Mutating an antibody Fv against a Lysinibacillus DUF4351 protein

The target is a DUF4351 domain-containing protein from Lysinibacillus sp. FSL H8-0500: MTLAEILRNEGREEGRQEGRQEGEMQALSRMTIIQLTQKFGELPEKLKHRISQANIEALNQIVSNIFTFSDLDEVKGYLFQ

The starting Fv has a heavy chain (HC) and a light chain (LC), each numbered sequentially: VH: EVQLQESGPSLVKPSQTLSLTCSVTGDSITSNYWSWIRKFPGNKLEYMGYINYRGSTYYHPSLKSRISITRDTSKNQYYLQLNSVTTEDTATYYCARNQGDYWGQGTSVTVSS VL: DIVLTQSPATLSVTPGDSVSLSCRASQSVYKNLHWYQQKSHESPRLLIKYATQLESGIPSRFSGSGSGTDFTLSINSVETEDFGMYFCQQQYEQPPTFGGGTKLEIK

In silico complex, binder last:
Amino acid sequence: MTLAEILRNEGREEGRQEGRQEGEMQALSRMTIIQLTQKFGELPEKLKHRISQANIEALNQIVSNIFTFSDLDEVKGYLFQ
Amino acid sequence: EVQLQESGPSLVKPSQTLSLTCSVTGDSITSNYWSWIRKFPGNKLEYMGYINYRGSTYYHPSLKSRISITRDTSKNQYYLQLNSVTTEDTATYYCARNQGDYWGQGTSVTVSS
Amino acid sequence: DIVLTQSPATLSVTPGDSVSLSCRASQSVYKNLHWYQQKSHESPRLLIKYATQLESGIPSRFSGSGSGTDFTLSINSVETEDFGMYFCQQQYEQPPTFGGGTKLEIK
Repeated sequence: MTLAEILRNEGREEGRQEGRQEGEMQALSRMTIIQLTQKFGELPEKLKHRISQANIEALNQIVSNIFTFSDLDEVKGYLFQ
Repeated sequence: EVQLQESGPSLVKPSQTLSLTCSVTGDSITSNYWSWIRKFPGNKLEYMGYINYRGSTYYHPSLKSRISITRDTSKNQYYLQLNSVTTEDTATYYCARNQGDYWGQGTSVTVSS
Repeated sequence: DIVLTQSPATLSVTPGDSVSLSCRASQSVYKNLHWYQQKSHESPRLLIKYATQLESGIPSRFSGSGSGTDFTLSINSVETEDFGMYFCQQQYEQPPTFGGGTKLEIK
């Protein structure tokens, strides 16, 4: 294995790990939208966008409290801008 | 453990561009939100903006025309650029994760001729 | 912008006292209200997130309460290391905003 091949392999692995982390966040936000849709029905597009931008802490807060929410305004209270 | 460290000049002349770097260890900037916050003399805190894991940015409306937040995922760093500074931009600048569960040490920036 | 009004501006106490710090929002922020401590020459430190949740590593003498517009940070039996500035922050509506702070000082 040449030095050039080693450097290309390291670059490929780094790119794959970054893509996987971004994909995991996308999957978590999608699953959160699915759960909220099951409870509240179709969500406003603006709310779906905010959820798609949410970090893992906000998504965890929403999932942890989903059974206690009475409306979607409570969900917004856990979203990071 | 997550650590953030600001770096950049401590003195900038009026009308110039302030450029700061936040170096992050212990977490990837391709997860979470990465913010710039400043504290003015007199203990007033202002949220300047963020860049999130998708590369999307938000800027405080009062800064929108002259602020830019960017990142380099290969270096695990994100950056603040504030154009056309005045003495009113004199502050301690912090980088922070999310709602502020981790903060850098802060870097004091003075804008003066 | 959502204005957060903290009161009192200064609170002078003796170690061992229990205190409450107020943060009032100009409109509902639901639970999206966070509390920070900043000691002299230090960076802010997150104490309470989402109004009531104690951050990992923060002593249990700190607690938060409230939702909507009225929020309280409580410190049970103040210790000498607790003196400094306390800020509340909301991130419910853009722009995120901070309160003006409460200075907790030794009497």

All structures and binding outcomes here are computational predictions, and none comes from an experiment.

The first variant puts HC S28Y, Y50R and Q99N on the binder, and predicted binding is about level with the starting design, our reference. The larger HC Y28 lies against target Q17, E18 and Q21 and hydrogen bonds to Q17. However, HC R50 gives up the tyrosine's contacts with target F80 and Q81, and HC N99 makes no lasting contact. Gain and loss may cancel, and the reference stays.

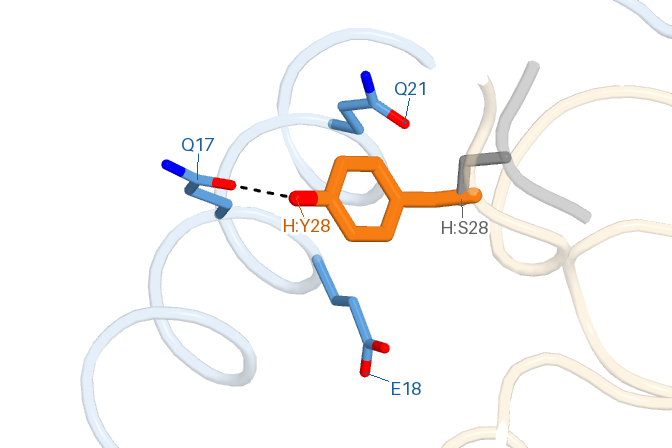
HC S28Y near target Q17, E18 and Q21, with the old side chain gray, the new one orange and target residues blue. Each close-up shows one of several predicted models, with close polar atoms joined by dashes; the text follows the consensus of the predictions, so the two can differ.

The predicted effect of HC Y33F with LC K31L and Q94L is detrimental. In the reference, HC Y33 hydrogen bonds to the target Q53 backbone and rests on Q53, A54, N55 and F80, while LC Q94 meets target Q81. The variant cannot be placed reliably, so its contacts offer no explanation.

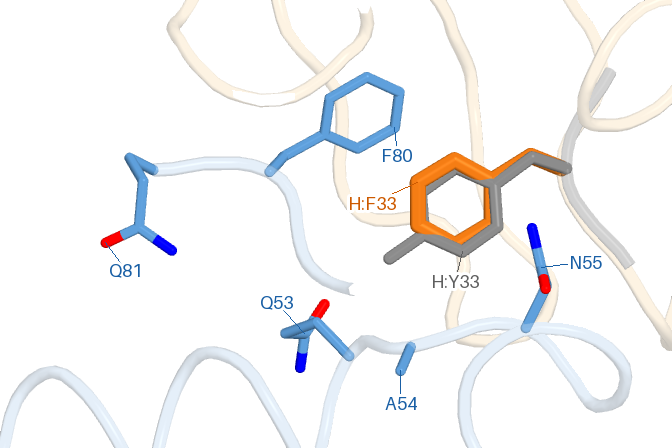
HC Y33F with target Q53, A54, N55, F80 and Q81.

Following HC Y33I and N98Q, the binder is expected to hold the target more tightly. HC I33 retains only the contact with target N55, and HC Q98 preserves the hydrogen bond to N55 with a longer side chain. HC Q99 now meets target E57, but HC Y50 leaves target F80. These contacts do not readily explain the gain. Both mutations enter the reference.

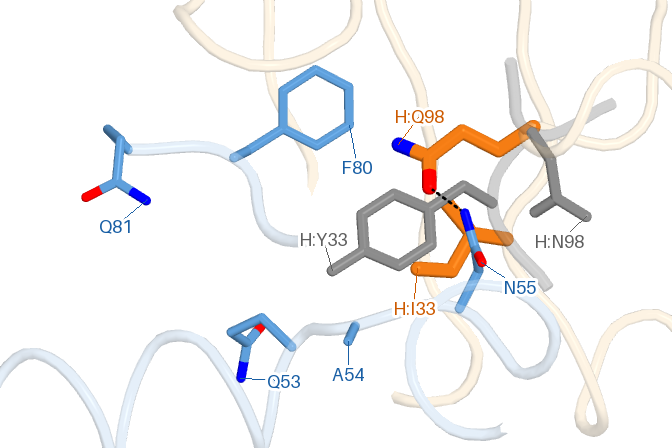
HC Y33I and N98Q with target Q53, A54, N55, F80 and Q81.

The variant with HC I33F, HC Y50W and LC Q94S should bind more tightly than the reference. HC F33 spreads across target Q53, A54 and N55. HC W50 reaches target F80, as does HC Y58, while the small LC S94 stays against it. Better aromatic packing plausibly outweighs the hydrogen bonds that HC N52 and Y53 lose, though no single mutation can take the credit. This becomes the reference.

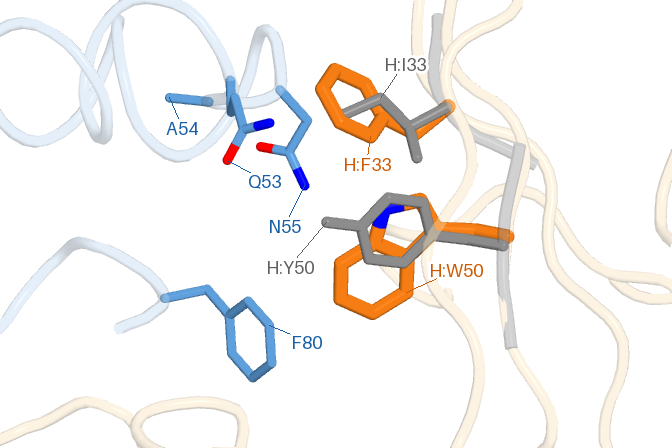
HC I33F and Y50W with target Q53, A54, N55 and F80.

With HC N32M, HC Y58L and LC P96L, predicted binding goes down. Both leucines still touch target F80, and HC M32 only grazes the target, much as asparagine does. The binder shifts, however, and HC S28 and T30 lose their hydrogen bonds to target Q21, which may account for the decline.

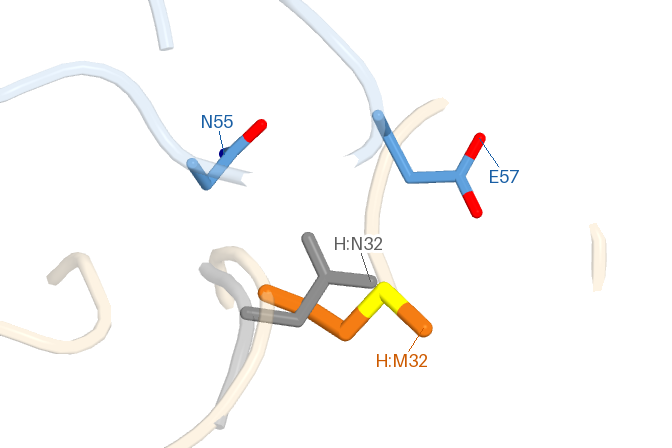
HC N32M near target N55 and E57, with the old binder laid onto the new pose.

The effect of HC Y58F and LC S94V on modelled binding is unfavorable. LC V94 keeps the contact with target F80, but HC F58 loses it despite differing from tyrosine by only a hydroxyl. New hydrogen bonds to the target backbone at S52, I56 and E57 apparently do not compensate.

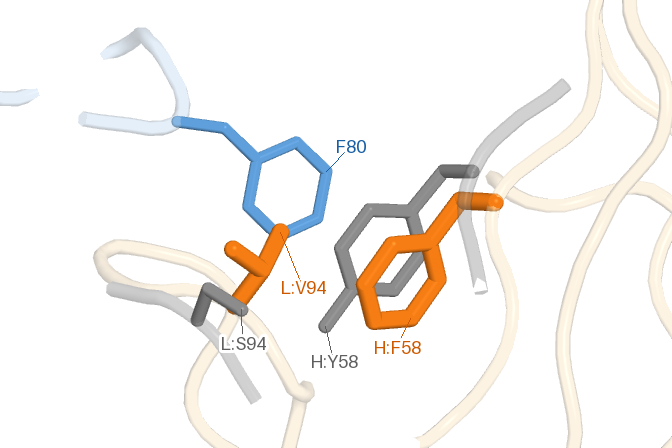
LC S94V and HC Y58F with target F80.

After LC N32L and Y92T, the binder is predicted to bind far less tightly. In the reference, LC N32 hydrogen bonds to the target G77 backbone, and LC Y92 covers G77 and Q81 while pairing backbones with Q81. No reliable pose emerges for the variant. Leucine cannot make that side-chain hydrogen bond and threonine offers less surface than a ring, so either could be responsible.

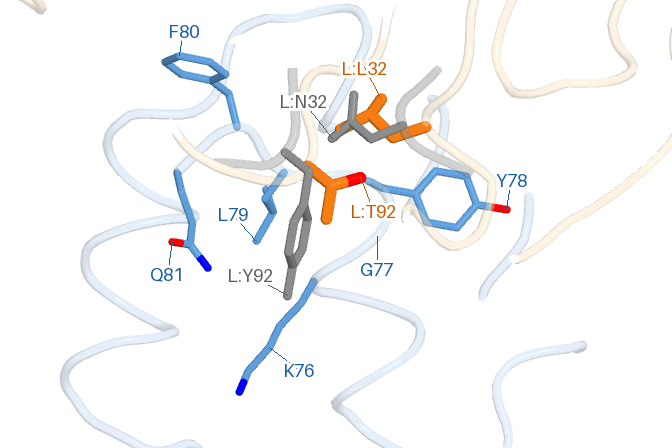
LC Y92T and N32L with target K76 through Q81.

The variant carrying HC F33Y, HC Y58D and LC K49N should bind much more weakly than the reference. HC Y33 adds a hydrogen bond to the target Q53 backbone, but HC D58 scarcely reaches target F80, and LC N49 replaces a salt bridge to target E57 with a hydrogen bond. Losing both a ring and a charge pair probably outweighs the addition.

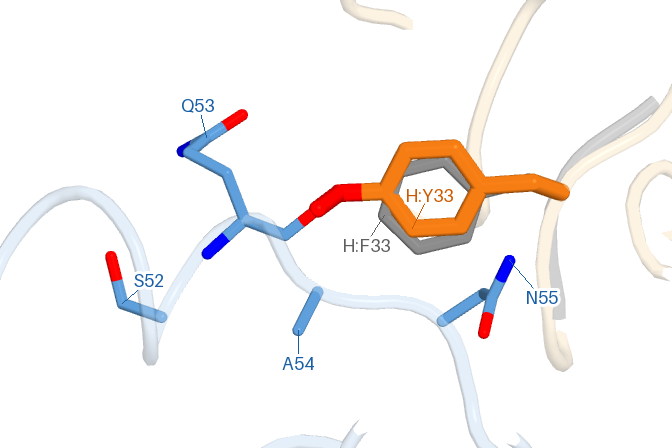
HC F33Y with target S52, Q53, A54 and N55.

With HC Y53R and LC Y50R, predicted binding falls sharply. HC Y53 normally rests on target E22 and M25, and LC Y50 on target Q61 and Y78. Flexible, charged arginines may be poor substitutes for these flat rings, but the variant's placement is too uncertain to tell.

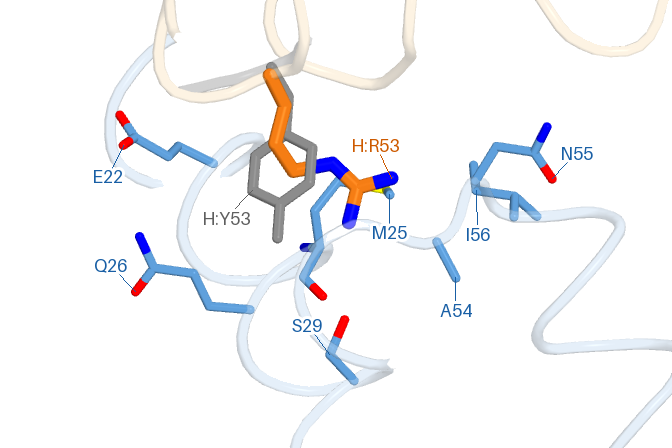
HC Y53R near target E22, M25 and Q26, with the variant laid onto the reference pose.

The computed effect of HC T30N and R54S is to weaken binding. HC N30 still touches target E18 but loses threonine's hydrogen bond to Q21. HC S54 appears too short to lie along target E22 and Q26 as arginine does. Farther away, HC W50 and Y58 come off target F80, so the cost may be spread across the interface.

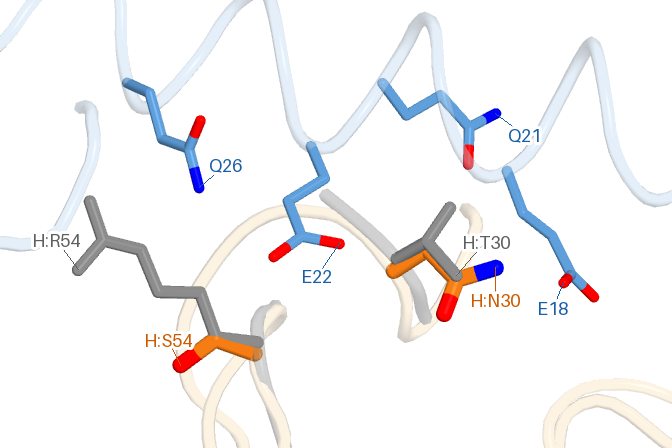
HC T30N and R54S with target E18, Q21, E22 and Q26.

Following HC Y58R and LC Y92F, the binder is expected to bind less tightly. HC R58 leaves target F80 and only brushes Q81. LC F92 sits on target K76 and G77 and no longer pairs with the Q81 backbone. Even a conservative ring swap can thus accompany a change in backbone contacts, although the arginine may also contribute.

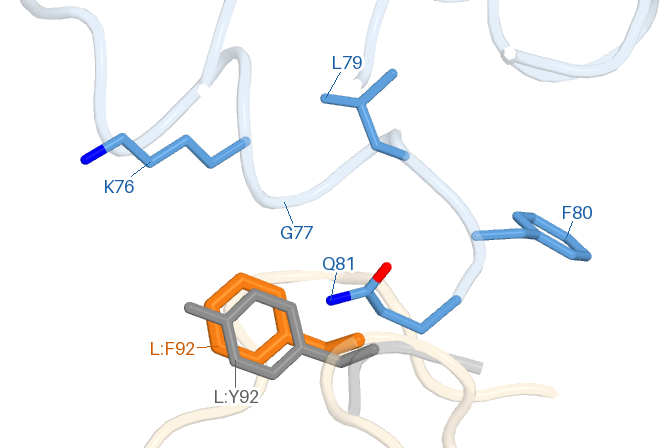
LC Y92F with target K76, G77, L79, F80 and Q81.

The variant with HC S28A, LC Q91Y and LC S94A should bind less well than the reference. LC Y91 adds packing against target F80 and LC A94 maintains it, but HC A28 has no hydroxyl to bond with target Q21. That loss is a plausible cause, though the ring's extra bulk could also carry a cost.

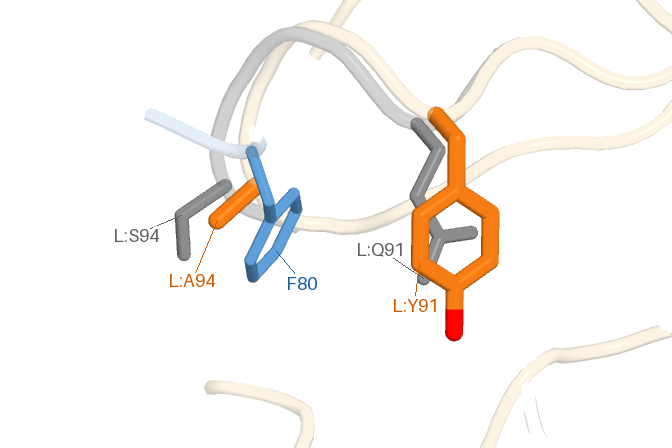
LC Q91Y and S94A with target F80.

With HC F33A, LC Y30T and LC K31R, predicted binding is roughly flat, and the reference stays. HC A33 and LC T30 give up most of the rings' contact with target Q53 to N55 and G77, respectively, while LC R31 settles against target Y78. HC W50 moves from target F80 to Q81, HC Y58 also leaves F80, and LC Y92 loses its backbone bond to Q81. New bonds from HC W50 and N52 to the target backbone may help offset these losses.

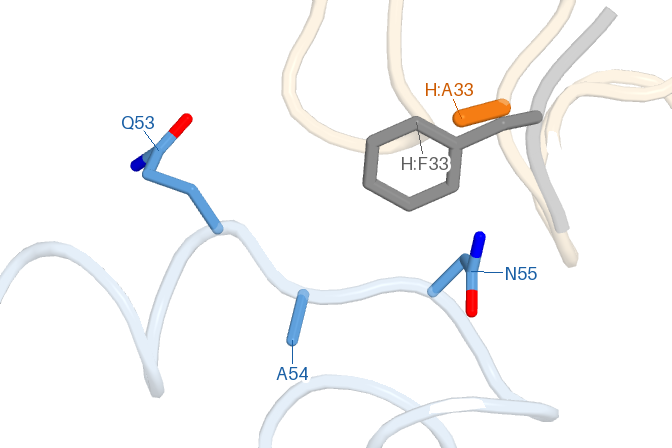
HC F33A with target Q53, A54 and N55.

The predicted effect of HC F33Y and R54G on binding is detrimental. HC Y33 again bonds to the target Q53 backbone, but leaves A54. With no side chain, HC G54 loses target Q26 and nearly all contact with E22. HC W50 and Y58 also leave target F80. The resemblance to the HC R54S variant suggests that the long arginine helps seat the binder.

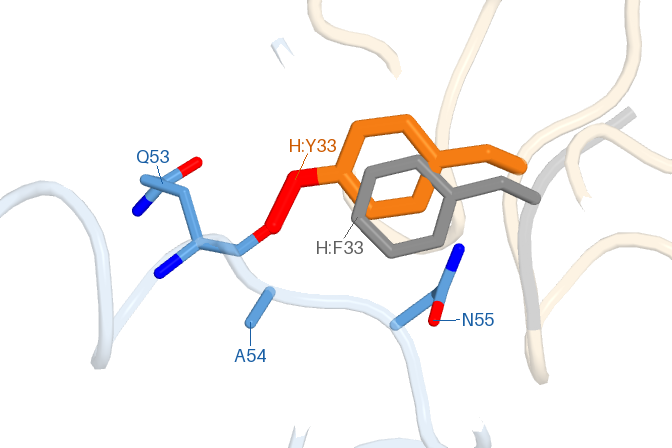
HC F33Y with target Q53, A54 and N55.

After HC S31R, Y53H and R54A, modelled binding is weaker. HC R31 reaches target I56, but the smaller HC H53 keeps only M25, HC A54 has no stable partner, and HC W50 loses target F80. Reduced coverage of the target helix around E22 and Q26 is a likely cost.

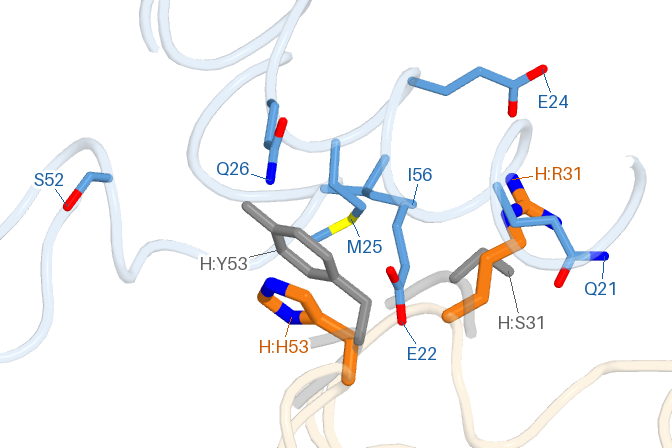
HC Y53H and S31R near target E22, M25, Q26 and I56.

The HC W50L and Y53Q variant should bind far less tightly than the reference. HC L50 still touches target F80 and HC Q53 still touches target M25, but neither offers a broad ring. The hydrogen bonds from HC S28 and T30 to target Q21 disappear, and a new salt bridge between HC R54 and target E22 seems unable to make up the difference.

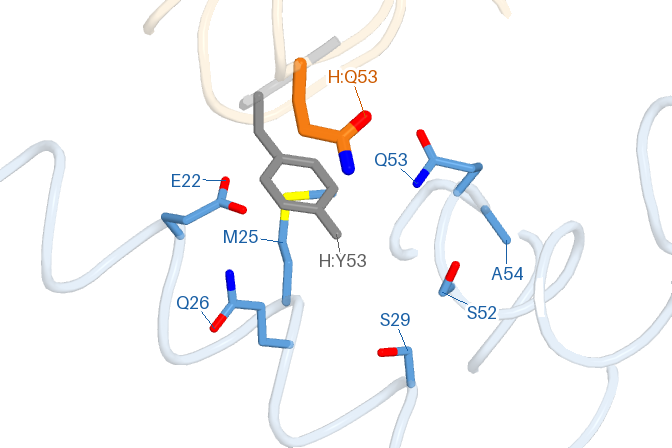
HC Y53Q near target E22, M25 and Q26.

With HC N32S and LC Y92A, predicted binding drops steeply. HC S32 loses only marginal contacts. LC A92 gives up target G77 and Q81, and its backbone bonds to target R50 instead. HC Y58 also leaves target F80, and HC T73 loses its bond to target E18. Removing the LC Y92 ring is the likelier cause, though it is not tested alone.

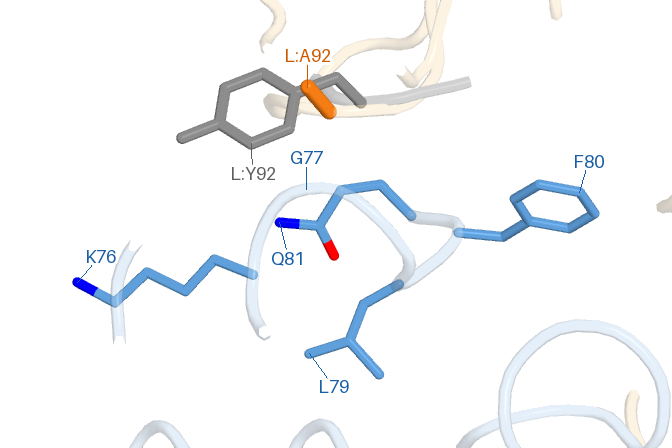
LC Y92A with target K76, G77, L79, F80 and Q81.

The best design is the fourth variant, which differs from the start by HC Y33F, Y50W and N98Q and LC Q94S. Its predicted binding is far better than the starting design's, with moderate confidence in the modelled interface. Its sequence is: VH: EVQLQESGPSLVKPSQTLSLTCSVTGDSITSNFWSWIRKFPGNKLEYMGWINYRGSTYYHPSLKSRISITRDTSKNQYYLQLNSVTTEDTATYYCARQQGDYWGQGTSVTVSS VL: DIVLTQSPATLSVTPGDSVSLSCRASQSVYKNLHWYQQKSHESPRLLIKYATQLESGIPSRFSGSGSGTDFTLSINSVETEDFGMYFCQQQYESPPTFGGGTKLEIK

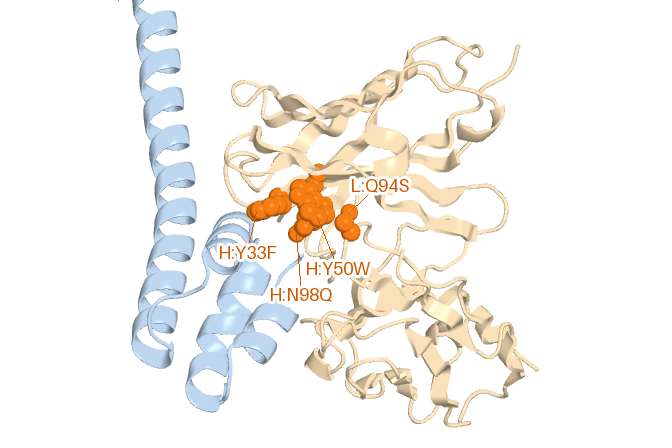
The final complex, with the target pale blue, the binder pale orange and the side chains that differ from the start as orange spheres.

The predictions favor a binder that encloses the target's C-terminal end, with aromatic HC W50 and Y58 and compact LC S94 and P96 around F80, and LC Y92 against G77 and Q81. Along the target helix from E18 to Q26, they favor small hydrogen-bonding side chains at HC 28 and 30, tyrosine at HC 53 and a long arginine at HC 54. Between these patches, HC F33 and Q98 meet target N55, though HC 33 tolerates smaller residues in some combinations. The preferred design also keeps the positive LC K49 opposite target E57, the polar LC N32 at the target G77 backbone and the LC Y50 ring on target Q61 and Y78.

The changes to avoid are replacing HC Y53, HC Y58 or LC Y92 and shortening HC R54. Every variant that does so is predicted to bind less well, although each carries other mutations too. An added hydrogen bond or salt bridge is not enough reason to keep a mutation, because contacts elsewhere often shift with it.